Varying a nanobody against a bacterial pyrophosphokinase

The target is bacterial 2-amino-4-hydroxy-6-hydroxymethyldihydropteridine pyrophosphokinase.

Target sequence: MSNPVYFGLGSNLGDREENLASAITALGTHPEIHDLVSASFYQTQPVGNPDQPDFINTVIRYEVDCDPVQLLDITQRTETMLGRPRDHQSDAPRTIDIDILVFDDLIISTAELKIPHPRMAARRFVLVPLAEIAPDLVVPGWNQTVTDLLRLCPDKSRVVKYHLMKNA

Starting nanobody, numbered sequentially rather than by an antibody scheme: EVQLLESGGGEVQPGGSLRLSCAASGFTPRVMVMSWYRQAPGKQREWVSHITYKGKIDYAESVKGRFTISRDNAKNTLYLQMSSLRAEDTAVYYCARLILENGAMRFVWGQGTLVTVKP

Co-folded model of the target and the binder:
């Protein structure tokens, strides 16, 4: 009935910490989505452009009671809600990315939805936090553990734990 | 370990009002989001409202205009002011926090307080 699903979350615009917390909470508002497990937040720097803000990335797992197409609809609506400011005169739109990485043991390859996420094995900002919470997960299609995918990953970009400031 | 305790539930007539409180005790890790959920008998738990650590507020459509979430950070307490109550608002109400502990986020749940709106 319930399926373990892993999501990649990222933000590099506005209050990145709040954007990620809002995304996690918004997903959890759906009764079909429950039992959160979260990796640490990680900071990455865009390659070749030091003037852009760094991303904060994480990976989470939820238990999900709906099918992948229904889940894609939920994640897309959540991105739209969080990425569109209510004030049209806002200085900048909020950026949030919510990617479905792994949906149980499914392999899906349609024009609209590819699971496992086709670029995850080449992205340290996905594999590092995923290895924190699911090192032994065997990723369908590659048929390797997350630990092995991270060891073989060609991406050399900096991925370091991000420590949130203490609330005042 | 942080513990959440809801209070303020009870019986009320349709159209009435109640104010729920959720006090946190114990060591309190960084709080990212404070939320209210509810669960009617035989139904799945549903989200009601939340407030982020920076004060951004959202409500479920079913309660907009009738419920108001607020917090008192000095008292480490979350509130839900409920007005224009209806029979379908009958449920056990839970507070929850999304906390950041050792670099990872998790939900912490209270034990619930029963709200009964008489038919």

All structures and binding effects here are computed predictions, not measurements.

1. Problem: The nanobody's M32, in CDR1, rests against target E17 and A21, and its L100, in CDR3, against target L164. How is binding affected by M32L with L100M? Solution: Hardly at all, by prediction, so the starting design remains the baseline. L32 keeps only target A21, while M100 adds target F41, so losses and gains may cancel.

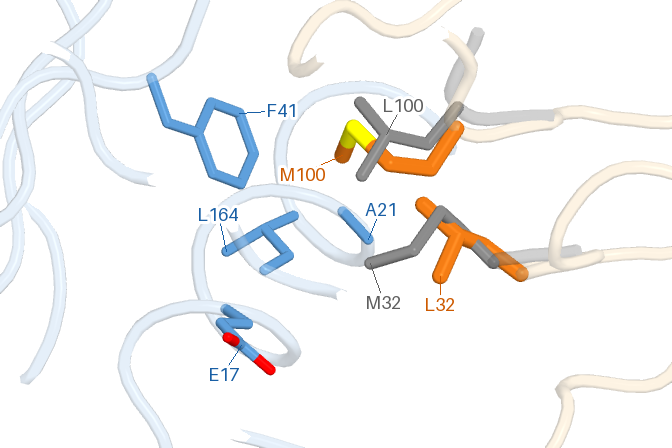
M32L and L100M, with old side chains gray, new ones orange, and target E17, A21, F41 and L164 blue. These views use one predicted model apiece and draw its polar contacts as dashes; only those that persist from model to model count as bonds in the text.

2. Problem: N102 in CDR3 has no lasting contact with the target. What is the expected outcome of N102D? Solution: Probably unchanged binding, and the baseline stays. The aspartate only grazes target S40, which may be why its charge is tolerated.

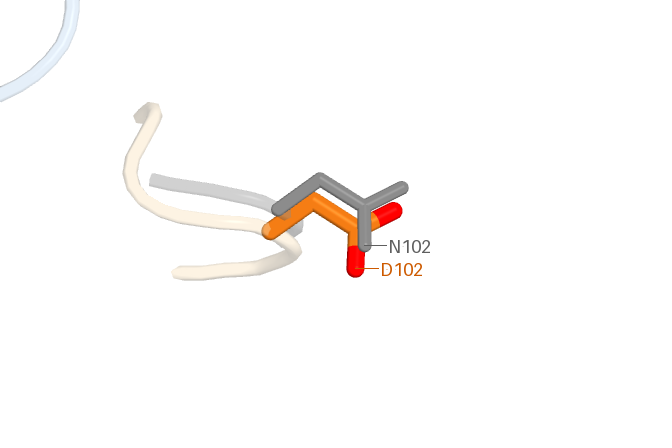
N102D, with no target residue near enough to draw.

3. Problem: In CDR3, L100 touches target L164 and M105 touches target F41. Does the L100F, M105W variant bind less well than the baseline? Solution: Yes, it is predicted to bind far less well, and is dropped. It cannot be placed reliably on the target. The aromatic rings may be too bulky, though neither can be blamed individually.

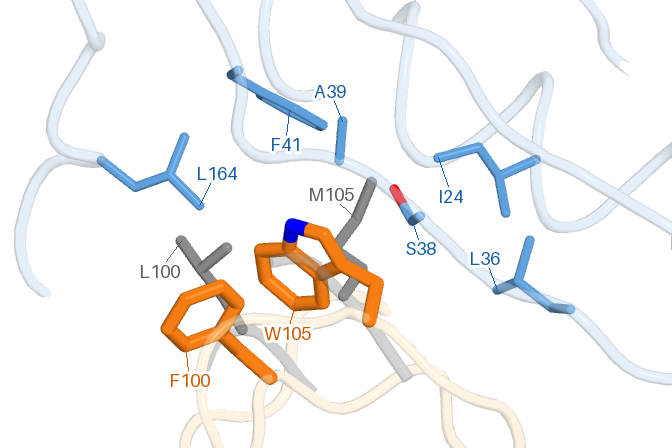
L100F and M105W, with target I24, L36, F41 and L164.

4. Problem: CDR3's A104 brushes target S38 and A39, next to M105 on target F41. Could A104E with M105D weaken the interaction? Solution: Yes, a large loss is expected, so the baseline stands. No dependable pose emerges. One plausible cost is pressing a carboxylate against the nonpolar ring of target F41.

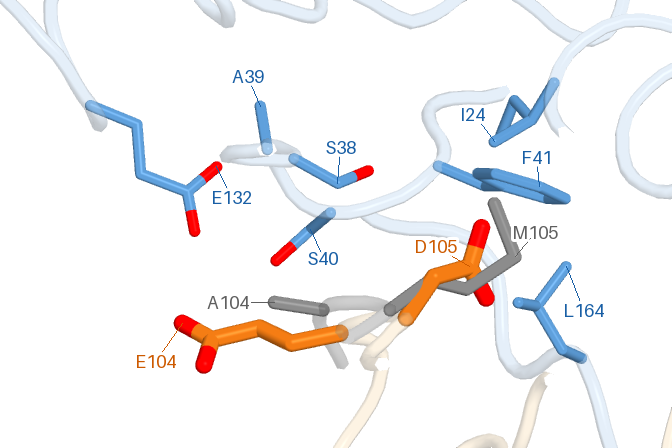
A104E and M105D, with target S38, A39, F41 and E132.

5. Problem: The backbone of G103 in CDR3 hydrogen-bonds to target S40. How does G103S affect binding? Solution: It makes little predicted difference, and glycine stays. The serine lies against target S40, perhaps making up for the hydrogen bond.

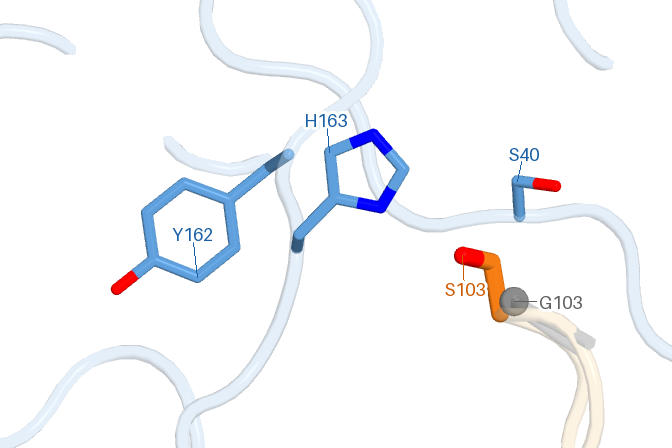
G103S, with target S40, Y162 and H163.

6. Problem: In CDR3, L98 sits on the target helix at A21 and I24, while A104 skims target S38 and A39. What should we expect from L98Y with A104W? Solution: Much weaker predicted binding, so neither is kept. The variant has no trustworthy pose. Both side chains grow considerably, and either might crowd the interface.

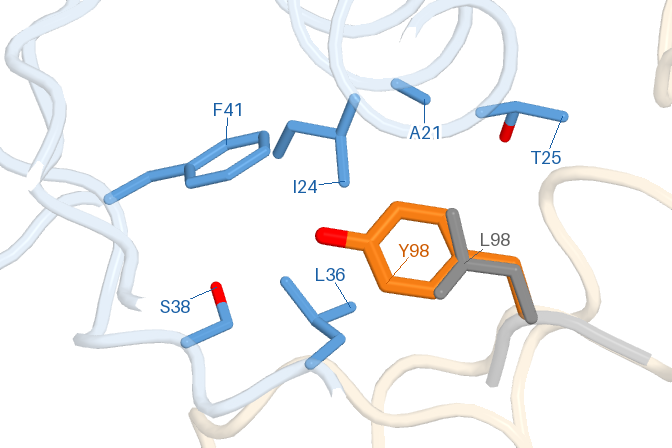
L98Y, with target A21, I24, T25 and F41.

7. Problem: CDR3's I99 makes no consistent target contact, and M105 leans on target F41. Does the I99V, M105L variant bind less well than the baseline? Solution: No, it is predicted to bind better and becomes the baseline. L105 reaches target I24 as well as F41, and binder G103 gains a backbone-to-backbone hydrogen bond with target F41. Branched leucine may fit this hydrophobic patch better, although V99, still out of contact, could help indirectly.

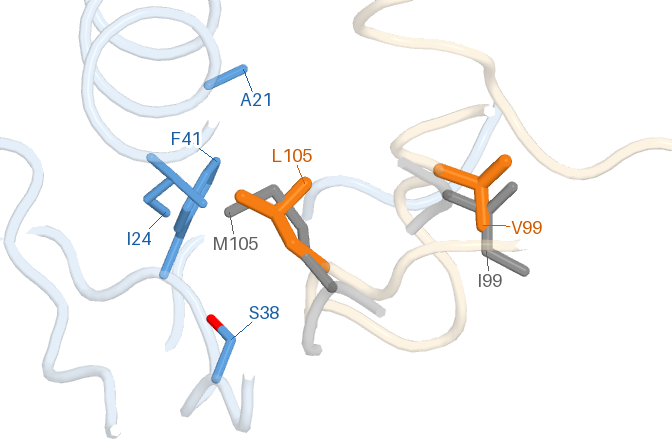
I99V and M105L, with target A21, I24, S38 and F41.

8. Problem: R30 in CDR1 forms a salt bridge with target E17 and touches target K166, while binder L105 meets target I24 and F41. Could R30D with L105M weaken the interaction? Solution: Yes, modelled binding weakens, and the baseline holds. The pose shifts, and D30 merely brushes target M165. M105 keeps both of leucine's partners and adds a backbone hydrogen bond to target S38. The lost salt bridge is a likely cost, but the return to methionine may matter too.

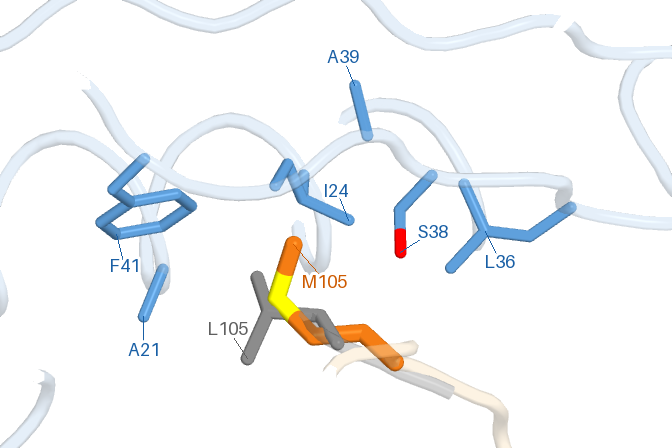
L105M, with target I24, S38 and F41.

9. Problem: F107 in CDR3 lies against target L36. How is binding affected by F107P? Solution: Positively, by prediction, and this variant is the new baseline. Proline only just reaches target L36, and binder T52 stops nestling against target E18, so the contacts do not explain the gain. Proline's rigid backbone might steady the loop.

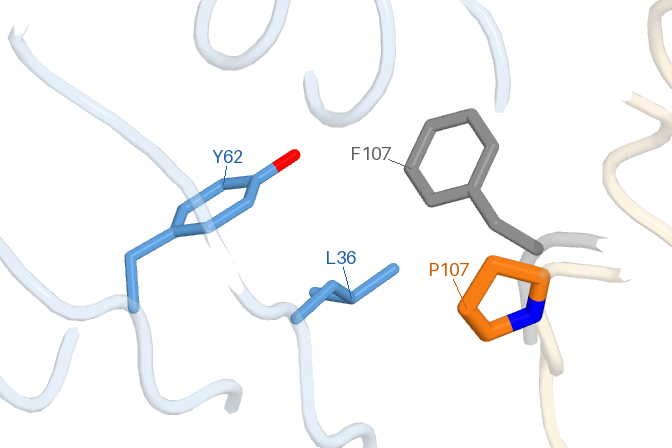
F107P, with target L36 and Y62.

10. Problem: In CDR1, P29 has no regular target partner, while M32 touches target E17 and A21. What is the expected outcome of P29Y with M32K? Solution: Probably greatly diminished binding, so both are discarded. Y29 grazes target E17, K32 holds no stable contact, and binder Y53 loses its hydrogen bond to target D15. Lysine may be a poor stand-in for nonpolar methionine, or removing proline may loosen the loop.

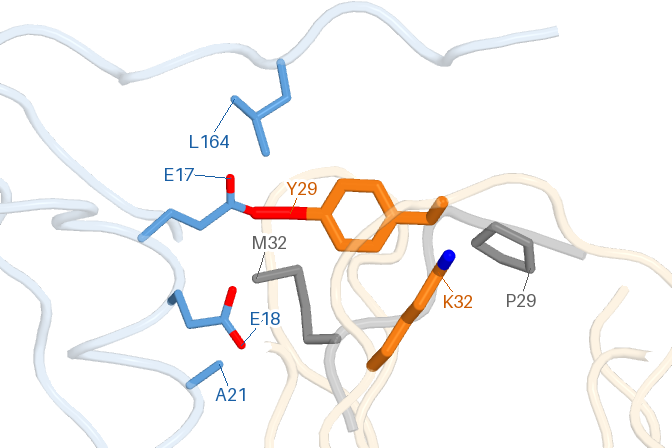
P29Y and M32K, with target E17, E18, A21 and L164.

11. Problem: Binder A104 lightly touches the target loop at S38, A39 and S40. Does the A104G variant bind less well than the baseline? Solution: Yes, less well by prediction, so alanine stays. Glycine makes similarly faint contacts with target A39, S40 and F41, which explains little. Added flexibility in CDR3 is a possible cause.

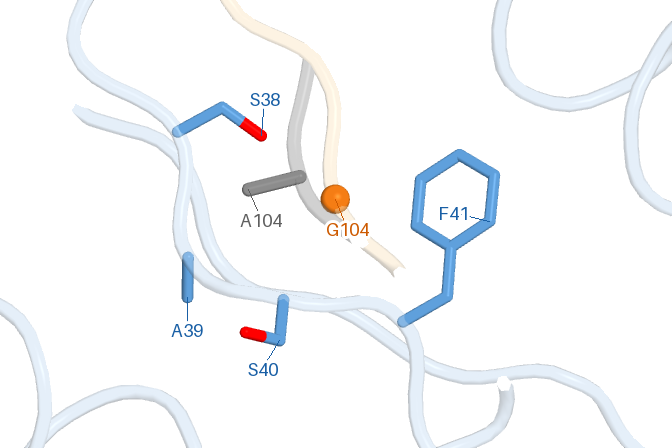
A104G, with target S38, A39, S40 and F41.

12. Problem: Y53 in CDR2 hydrogen-bonds to target D15 and rests on target E18, while binder L105 covers target A21, I24 and F41. Could Y53H with L105R weaken the interaction? Solution: Yes, computed binding falls sharply, and the baseline is unchanged. No reliable pose is found. Charged arginine probably suits the hydrophobic patch poorly, though the histidine may share the blame.

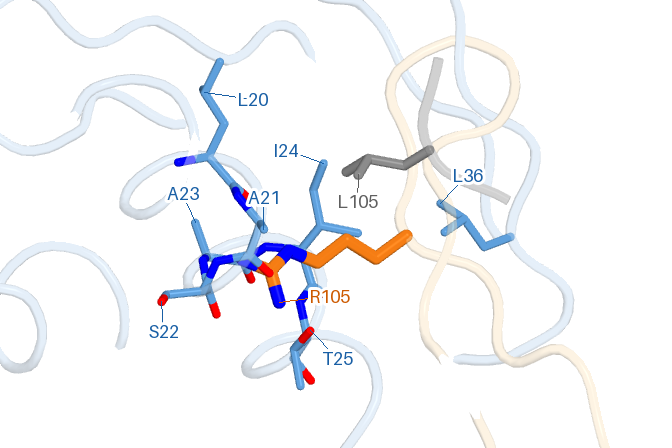
L105R, with the variant laid onto the baseline's pose, beside target L20, A21, I24 and T25.

13. Problem: K54 in CDR2 makes a salt bridge with target D15 and lies along target E18. How does K54A affect binding? Solution: Very negatively, in the prediction, so lysine stays. The nanobody adopts a different pose, with A54 against target R77. This suggests that the charge pair helps orient the binder.

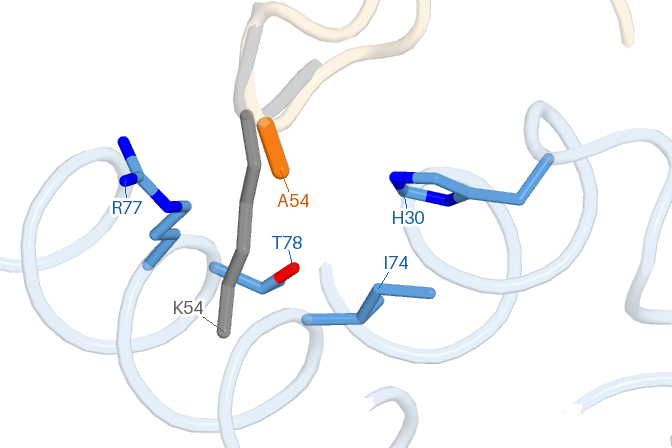
K54A, with the baseline binder laid onto the variant's pose, beside target H30, I74, R77 and T78.

14. Problem: Binder R30 pairs its positive charge with target E17. What should we expect from R30Y? Solution: Far weaker predicted binding, and the variant is set aside. Tyrosine settles against target L164, while binder V33, L98 and L100 lose contact with target T25, A21 and F41, respectively. The salt bridge seems to support packing well beyond CDR1.

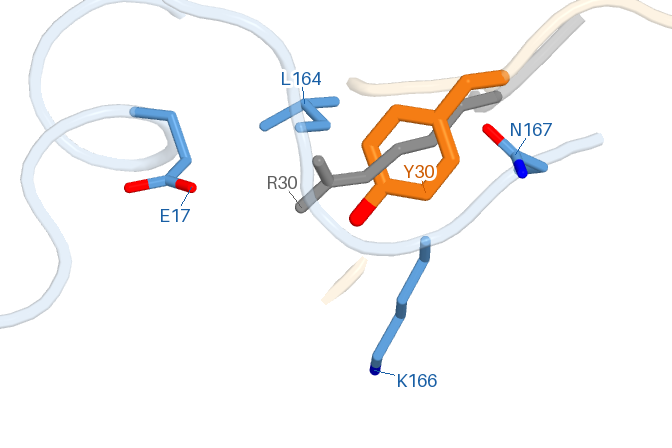
R30Y, with target E17, L164, K166 and N167.

15. Problem: Binder A104 skims target S38 through S40, and binder L105 contacts target A21, I24 and F41. Does the A104P, L105I variant bind less well than the baseline? Solution: Yes, it is expected to bind much less well, and is not kept. P104 presses on target A39, I105 retains only target F41, and framework Y37 loses its hydrogen bond to the backbone of target G28. Isoleucine's different branching may spoil the fit, or proline may distort the loop.

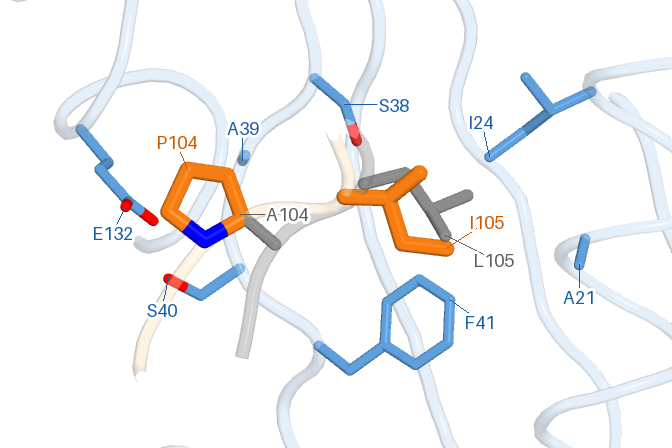
A104P and L105I, with target A21, I24, A39 and F41.

16. Problem: The baseline's R30 forms its salt bridge with target E17. Could R30I weaken the interaction? Solution: Yes, the predicted loss is large, and arginine stays. Isoleucine touches target L164, and the hydrogen bonds from binder Y37 to target G28 and binder Y53 to target D15 disappear. Like aspartate and tyrosine, it cannot form the salt bridge, the likely common cause.

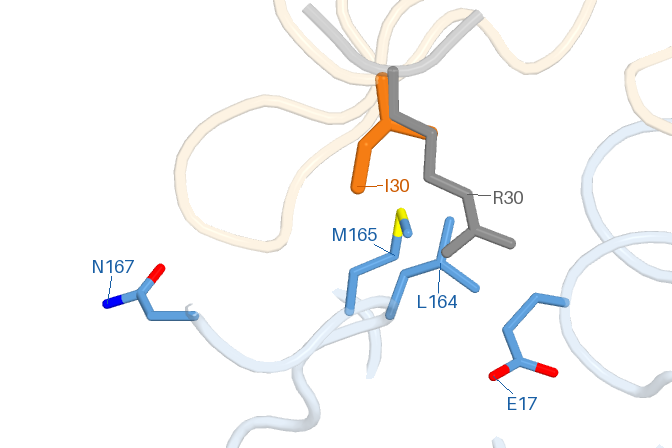
R30I, with target E17, L164, M165 and N167.

17. Problem: H50 in CDR2 sits against target T25, and binder N102 brushes target S40 and H163. How is binding affected by H50Y with N102D? Solution: Positively, by prediction, and both are carried forward. Y50 spans target T25 and T29, a helical turn apart, while D102 keeps the same faint contacts. Since N102D alone changes little in the starting design, tyrosine's longer reach is the likelier source of the gain.

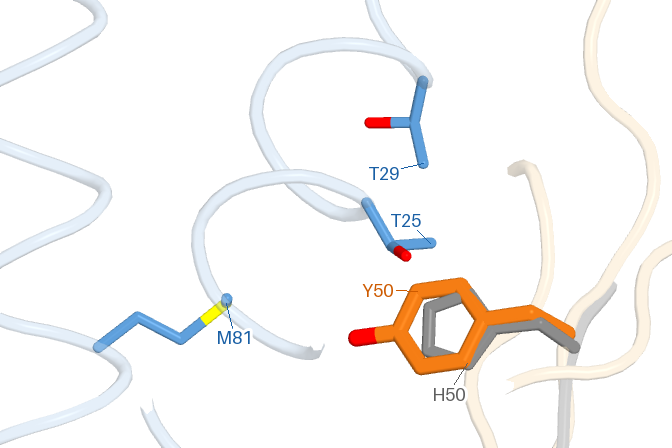
H50Y, with target T25, T29 and M81.

The best design carries H50Y, I99V, N102D, M105L and F107P. Its interface is modelled with confidence, and it is predicted to bind far better than the start.

Final sequence: EVQLLESGGGEVQPGGSLRLSCAASGFTPRVMVMSWYRQAPGKQREWVSYITYKGKIDYAESVKGRFTISRDNAKNTLYLQMSSLRAEDTAVYYCARLVLEDGALRPVWGQGTLVTVKP

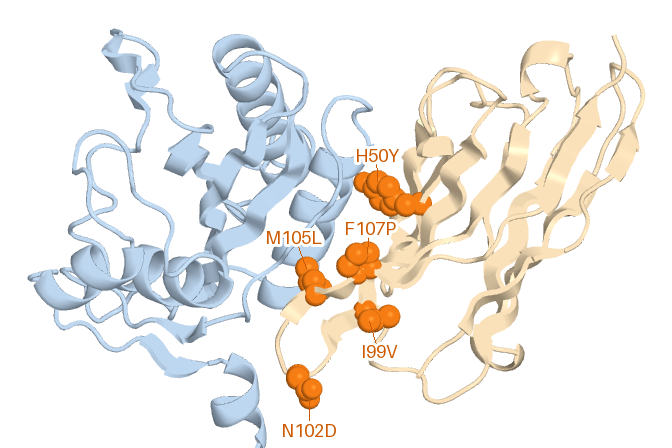
The final complex, with the target pale blue, the binder pale orange, and side chains that differ from the start as orange spheres.

The predictions favor positive side chains facing this target's acidic patch: binder R30 against target E17, and binder K54 against target D15. They also favor moderately sized nonpolar side chains in CDR3, with L105 on target A21, I24 and F41, and L100 also on F41. Along the target's helix, binder M32, V33, W47 and Y50 provide packing. Hydrogen bonds link binder Y37, T52 and G103 to target G28, E18 and F41, respectively.

Elsewhere in CDR3, the predictions prefer alanine to glycine at 104 and proline to phenylalanine at 107, and they tolerate aspartate at 102 or serine at 103. They argue most directly against removing the binder's charge at 30 or 54. With less certainty, because these substitutions come in pairs, they also discourage charge at 32, 104 or 105, large aromatics at 98, 100, 104 or 105, and proline at 104 with isoleucine at 105.